A binder for this site on 3-oxoacyl-[acyl-carrier-protein] reductase had two kinds of chemistry to satisfy: a strand edge offering backbone hydrogen bonds, and largely nonpolar helical surfaces on either side. Every structure here was computed, and all statements about binding were inferred from those structures, with nothing measured.

Target sequence: MTDEQFKAMYDVHCEAPFRLIRAAAPLMRDAGKREMRERGAATPRSIINVSSTSGIHGNAGQVNYAMAKMGVVGMTKTVAKEWGAFGVRCNAIAYGMIATRLIGDKSSGESITVGGKKIALGIPGQSSPRESPALMLTPLRRPGEVSEAAGAMLMLACDHSSYVTGHTLEVTGGFGI

Starting minibinder: MVLVRRRNPDGSVTEILVNIENEEDPVLLAIVEAFLRQLLEAARALPEPDEVPLRVVDPEGSEVLARIVRELQ

Co-folded model of the target and the binder:
Amino acid sequence: MTDEQFKAMYDVHCEAPFRLIRAAAPLMRDAGKREMRERGAATPRSIINVSSTSGIHGNAGQVNYAMAKMGVVGMTKTVAKEWGAFGVRCNAIAYGMIATRLIGDKSSGESITVGGKKIALGIPGQSSPRESPALMLTPLRRPGEVSEAAGAMLMLACDHSSYVTGHTLEVTGGFGI
Amino acid sequence: MVLVRRRNPDGSVTEILVNIENEEDPVLLAIVEAFLRQLLEAARALPEPDEVPLRVVDPEGSEVLARIVRELQ
Repeated sequence: MTDEQFKAMYDVHCEAPFRLIRAAAPLMRDAGKREMRERGAATPRSIINVSSTSGIHGNAGQVNYAMAKMGVVGMTKTVAKEWGAFGVRCNAIAYGMIATRLIGDKSSGESITVGGKKIALGIPGQSSPRESPALMLTPLRRPGEVSEAAGAMLMLACDHSSYVTGHTLEVTGGFGI
Repeated sequence: MVLVRRRNPDGSVTEILVNIENEEDPVLLAIVEAFLRQLLEAARALPEPDEVPLRVVDPEGSEVLARIVRELQ
């Protein structure tokens, strides 16, 4: 792994999320601070970052990606601590195997995302889905659906999780426990 | 980066920021699109529906996210 290869992962997966948080400060932190000063209560705000199971559990061959995605975890906790008084929650989410499937296209293979990498579940034209080794290590014994993954993101966003901040939620079907 | 306003059932408003930029993972993009669609559908179902502005909040912008947001609205 060259220094350029390492830096590229760091730039995309660690520095870019930070730059976005910094750009959001006027709209989130500063707005909440003003609301606390003027009204004694801030509009509830929720930041959802994306981390990775490769950082949380480790993954062979991904040391740069894993380091970058753990940087996101540290940033999540820090922003939660600093912006919480202004009504801003900050959490991260790390997805396991999530299936995407093109309805009506039987030549397309199913794929999953593990640690930010897309892994095909089957071979186009073979027709038979196969269990991957990662799927055998998943307690729910299936990939998650896109709607299930979106639902978990919604849970972190909505007021039913109003006491959840600084957390990294794994949405994995139990993979990695 | 996408900023979303969500009206809660009690009439209060929550603002949500989903922090992704330059993400090339098509699965993650599909998840974010599904999430935004669910939020828009929920907002439109309220007794007094709001226009829920989705916008990309980033001076350097993501063209992929901007297209997704535009197509949803």

In the starting design, the binder's second strand paired through Glu15, Leu17 and Asn19 with the target's Pro44, Ser46 and Ile48. Its first helix laid Val27, Ile31 and Phe35 across a target surface running from Tyr95 and Ile98 to Ala157. This design was the first running best.

Leucine in place of the binder's Asn19 made no predicted difference to complex formation. The asparagine had hydrogen-bonded to the target's Pro17, Ile48 and Asn49 and touched Leu20, whereas leucine held no consistent contact. Why that loss cost so little was unclear. The mutation was not kept.

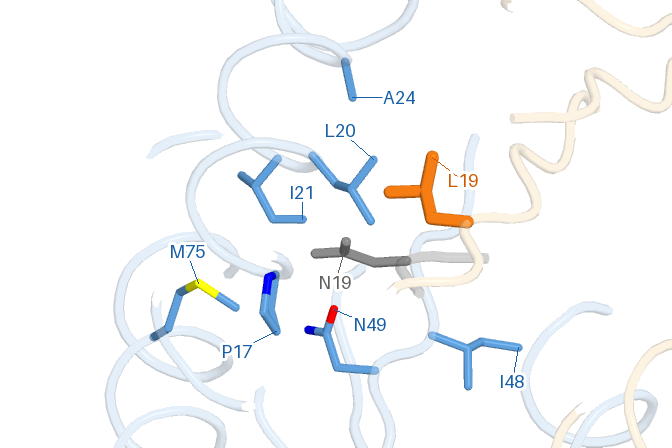
Leucine in place of Asn19 near target Pro17, Leu20, Ile48 and Asn49, with the old side chain gray, the new one orange and target residues blue. These views use one predicted model apiece and draw its polar contacts as dashes; a bond that most other predictions lack is treated as absent in the text.

Phenylalanine in place of Val57, in a binder loop, was computed to be flat for binding. The ring extended valine's contact with target Leu27 to Ala23 and Ala24, but binder Met1 lost target Ala24, among other shifts. Contacts may simply have been redistributed, and valine stayed.

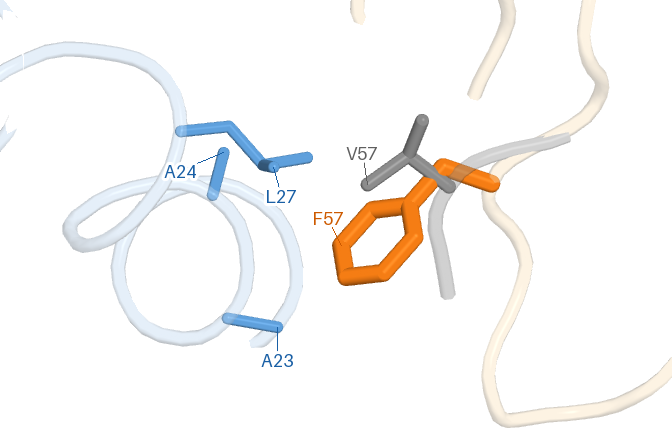
Phenylalanine in place of Val57, beside target Ala23, Ala24 and Leu27.

With tryptophan in place of both Ile31 and Ala34 in the first helix, the binder was predicted to bind far less tightly. Isoleucine had rested on the target's Tyr95, Ile98 and Ala149, while alanine had grazed Val146 and Ala150. The variant could not be placed reliably on the target. Two bulky rings probably overfilled the space, though neither could be blamed individually, and both were dropped.

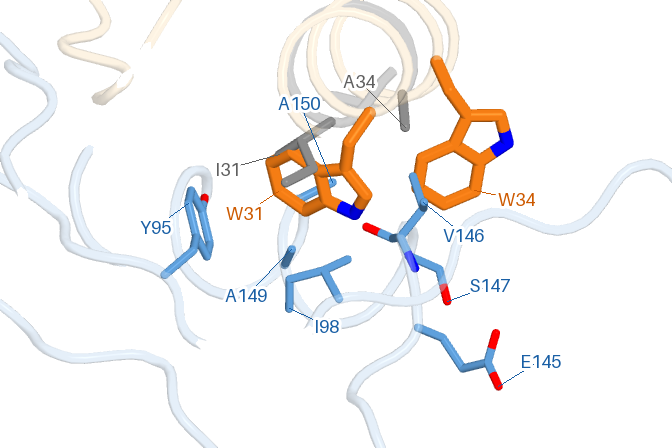
Tryptophans in place of Ile31 and Ala34, overlaid on the earlier pose near target Tyr95, Ile98, Val146, Ala149 and Ala150.

The model suggested that tyrosine in place of both Met1 and Ile31 left affinity lower than before. Tyr1, at the binder's terminus, added packing and a hydrogen bond to target Ala23, and Tyr31 additionally reached target Thr100 and Val146. However, binder Val27 came away from target Ile98 and Thr100. The ring at position 31 may have displaced its neighbor, but the mutations were not separated. Neither was kept.

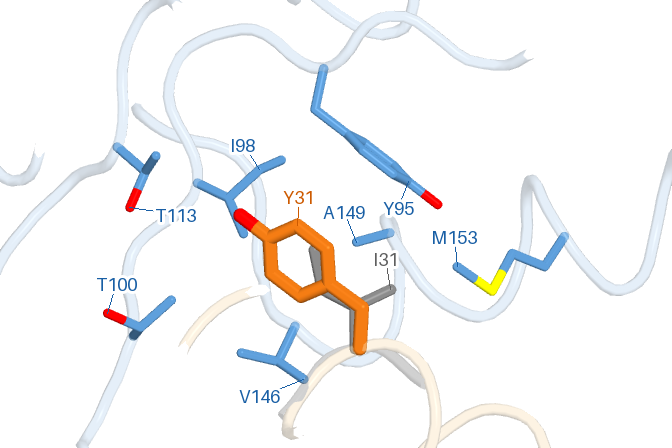
Tyrosine in place of Ile31, among target Tyr95, Ile98, Thr100, Val146 and Alanine 149.

Alanine in place of Glu21, together with isoleucine in place of Leu28, had no appreciable consequence for predicted complex formation. In the binder loop after the second strand, alanine settled against target Ala16, Pro17 and Leu20, where glutamate had made only glancing contact. In the helix, isoleucine kept target Val50 and added Tyr95. These small nonpolar additions were not carried forward.

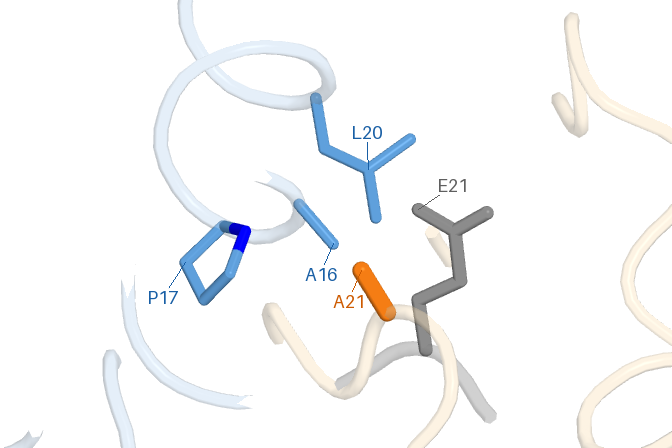
Alanine in place of Glu21, beside target Ala16, Pro17 and Leu20.

Aspartate in place of binder Glu21, computed against the running best, came out level. The shorter acid sat more closely against target Ala16 and Leu20, but neither offered its charge a partner. Side-chain length seemed to matter little in this arrangement, and glutamate remained.

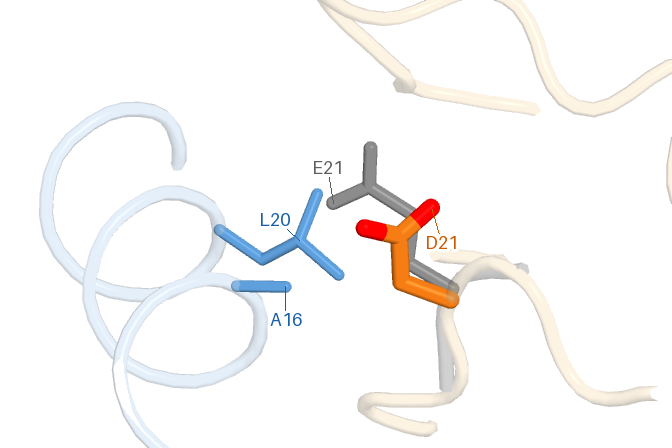
Aspartate in place of Glu21, beside target Ala16 and Leu20.

With leucine in place of Ile31, the binder was expected to hold the target less tightly. Leucine kept the target's Tyr95 and Ala149 but lost Ile98, and new hydrogen bonds from binder Glu21 and Glu23 to target His13 did not compensate. The two isomers differ in where they branch, which suggested a position sensitive to shape. The mutation was discarded.

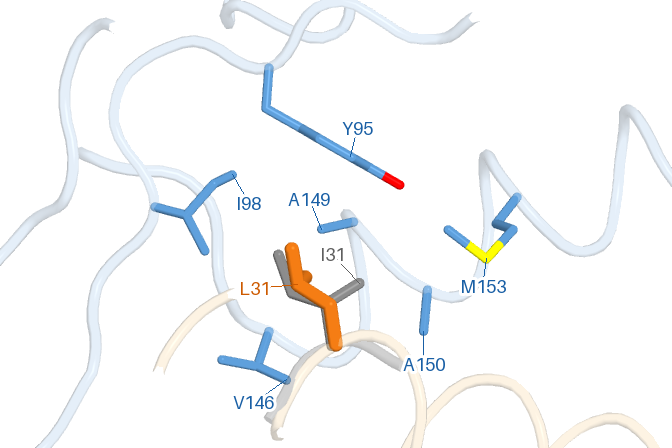
Leucine in place of Ile31, near target Tyr95, Ile98 and Ala149.

In the model, leucine in place of Pro59 left affinity about where it was. This binder loop position went from having no regular partner to lying on target Ala23 and Ala24, while binder Met1 and Asp58 lost contacts on the same helix. It looked like another even trade, and proline stayed.

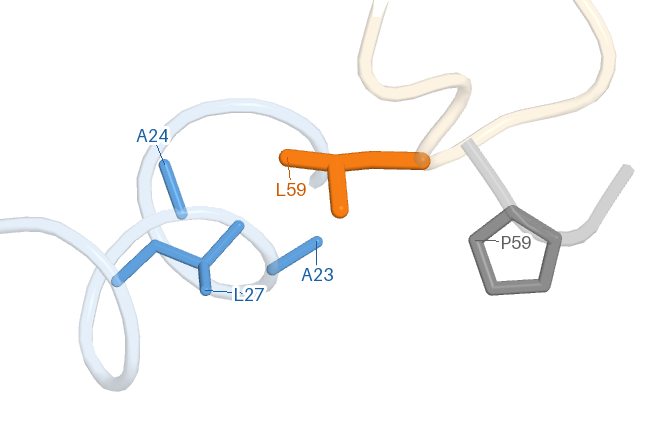
Leucine in place of Pro59 near target Ala23, Ala24 and Leu27, with the old binder overlaid on the new pose.

Glutamine in place of Leu3, on the binder's first strand, brought no real change in predicted complex formation. Leucine had only brushed the target's Leu27 and Met28, so glutamine's lack of any lasting contact probably sacrificed little. The starting design remained the running best.

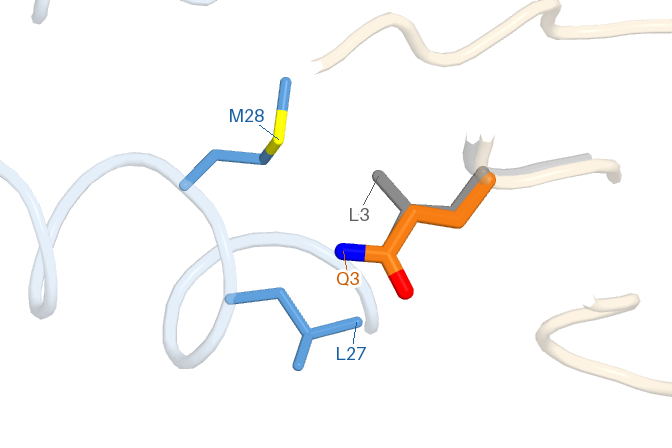
Glutamine in place of Leu3, near target Leu27 and Met28.

Leucine in place of Asn19, combined with glutamine in place of Leu28, was computed to be positive for binding. Leucine gave up asparagine's side-chain hydrogen bonds but lay against target Leu20 and Asn49, and its backbone paired with Val50 as well as Ile48. Glutamine kept target Val50 and reached Ser51, a plausible neighbor for a polar group. Binder Glu21 now also formed a backbone hydrogen bond with target Val50, lengthening the strand pairing. Since Leu19 alone had been neutral, the gain came from Gln28 or from the combination. Both entered the new running best.

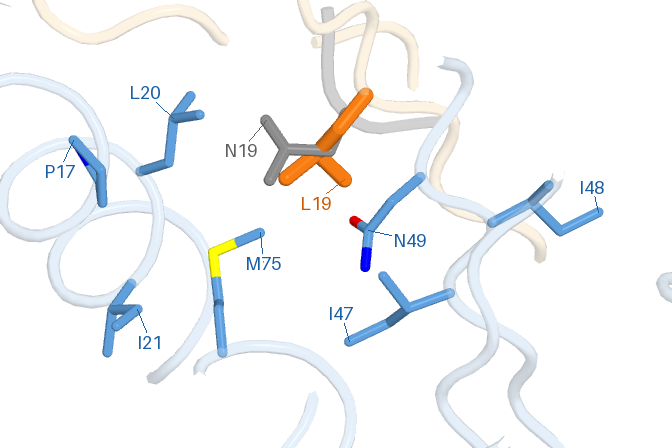
Leucine in place of Asn19, near target Leu20, Ile47, Ile48 and Asn49.

With alanine in place of Ile31, the binder was predicted to bind more tightly. Alanine retained only Tyr95 of isoleucine's target partners, but binder Val27, Ala30 and Val32 gained contacts with target Tyr95, Val146 and Met153, respectively. A small side chain may have let the whole helix settle closer, consistent with the poorer showing of variants carrying leucine or an aromatic ring here. Ala31 was carried forward.

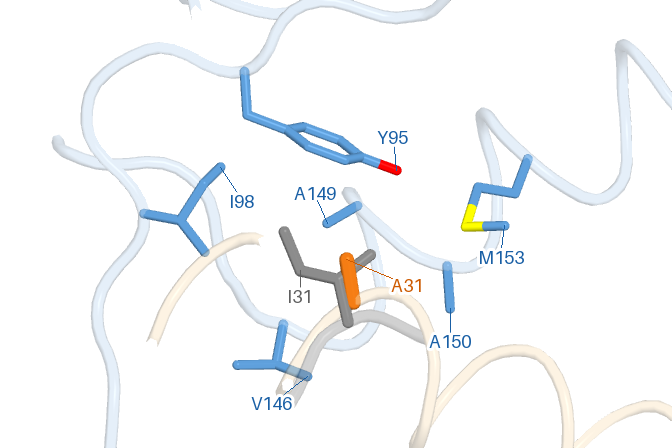
Alanine in place of Ile31, near target Tyr95, Ile98, Ala149 and Met153.

The model suggested that arginine in place of Asn8, on the binder's first strand, raised affinity. Asparagine had lacked a consistent partner, whereas the long, positive arginine formed a salt bridge with target Asp159, the likely source of the gain. Elsewhere, binder Val13 met target Thr43, and binder Glu21 hydrogen-bonded to target Ser51. This variant became the running best.

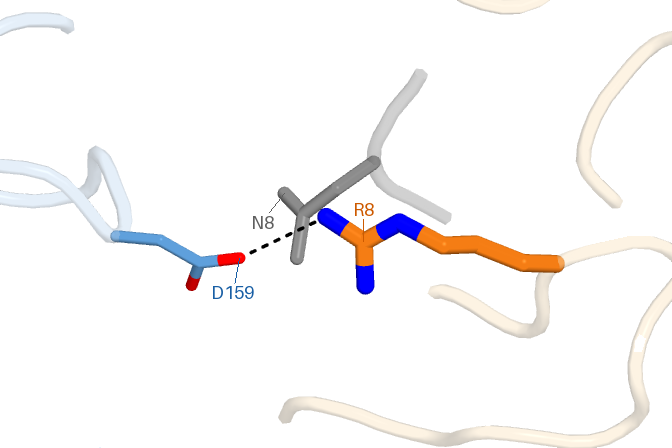
Arginine in place of Asn8 beside target Asp159, with the old binder overlaid on the new pose.

Methionine in place of Leu17, midway along the binder's pairing strand, meant a loss in predicted complex formation. It preserved leucine's backbone bonds and its packing with target Ala24, Met28 and Ile47, and added Leu27, although binder Val13 left target Thr43. The contacts did not clearly explain the loss; methionine's greater flexibility may have contributed. Leucine stayed.

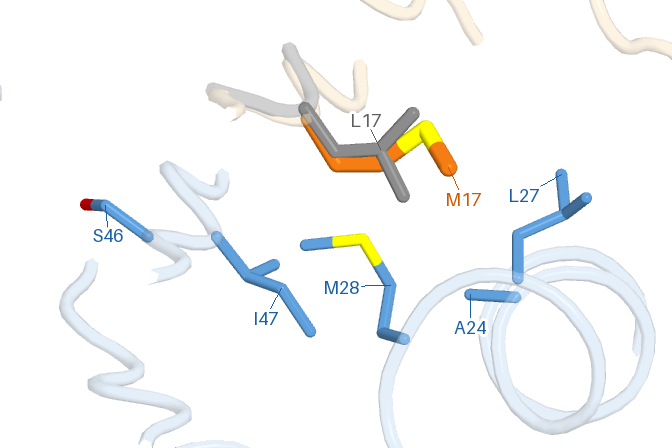
Methionine in place of Leu17, among target Ala24, Leu27, Met28 and Ile47.

Lysine in place of binder Glu21 was computed to be strongly negative for binding. Lysine lay against the target's Pro17 and Val72, and the hydrogen bonds to Val50 and Ser51 disappeared. The position had tolerated alanine and aspartate before those bonds existed. Now that it secured the end of the strand pairing, reversing its charge seemed to undo that arrangement. Glutamate was retained.

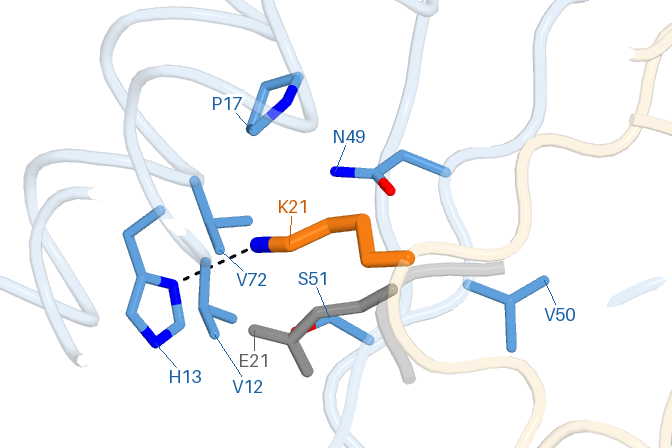
Lysine in place of Glu21, near target Pro17, Val50, Ser51 and Val72.

With tyrosine in place of Val18, the binder was expected to bind far less tightly. The ring kept valine's contact with target Met153 and added Ile48, but its neighbors on the binder strand, Leu17 and Leu19, lost target Ile47 and Asn49. Its bulk probably disturbed the seating of the strand, and the mutation was dropped.

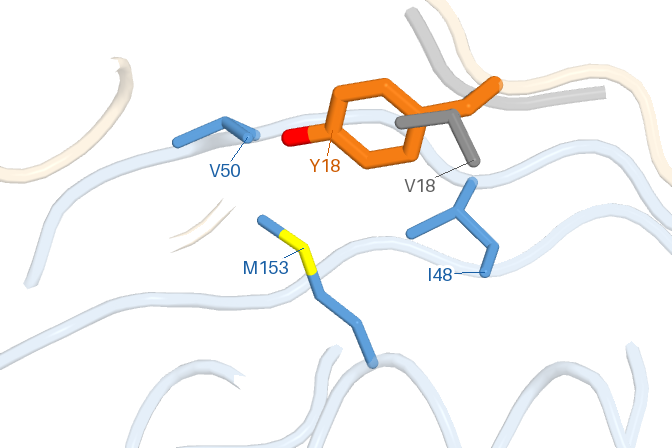
Tyrosine in place of Val18, near target Ile48, Val50 and Met153.

The best design overall therefore carried Arg8, Leu19, Gln28 and Ala31, and was predicted to bind far better than the starting design, with a confidently modelled interface.

Final minibinder: MVLVRRRRPDGSVTEILVLIENEEDPVQLAAVEAFLRQLLEAARALPEPDEVPLRVVDPEGSEVLARIVRELQ

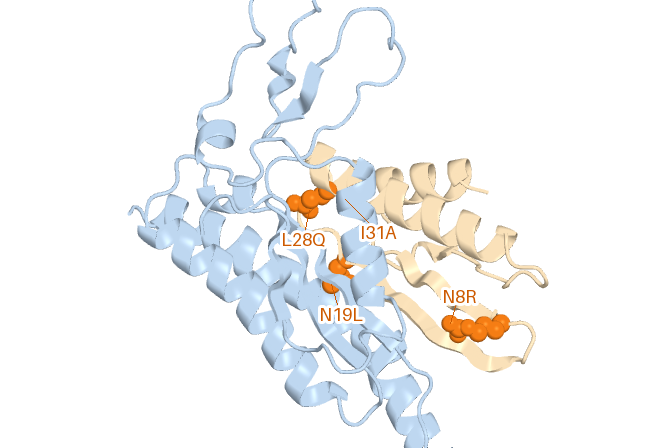
The whole final complex, with the target pale blue, the binder pale orange and side chains that differ from the start as orange spheres.

Against this target, the predictions favored a long strand pairing, with binder positions 15, 17, 19 and 21 bonded to the target backbone from Pro44 to Val50. Along it they favored leucine at 17, compact valine at 18, leucine at 19 together with glutamine at 28, and glutamate at 21 beside target Ser51. The binder's helix did best with a small residue at 31, with Val27 on target Tyr95 and Ile98, and with Phe35, never varied, covering target Ala150, Met153, Leu154 and Ala157. Complementary charges completed the interface, with binder Arg8 facing target Asp159 and binder Glu15 facing target Arg45.

The predictions argued against aromatic bulk at binder position 18 or around 31, leucine at 31, methionine at 17 and lysine at 21. Larger nonpolar residues at 57 and 59 brought no predicted benefit. Extra contacts from a single side chain appeared to count for less than letting the strand and helix sit closely as a whole.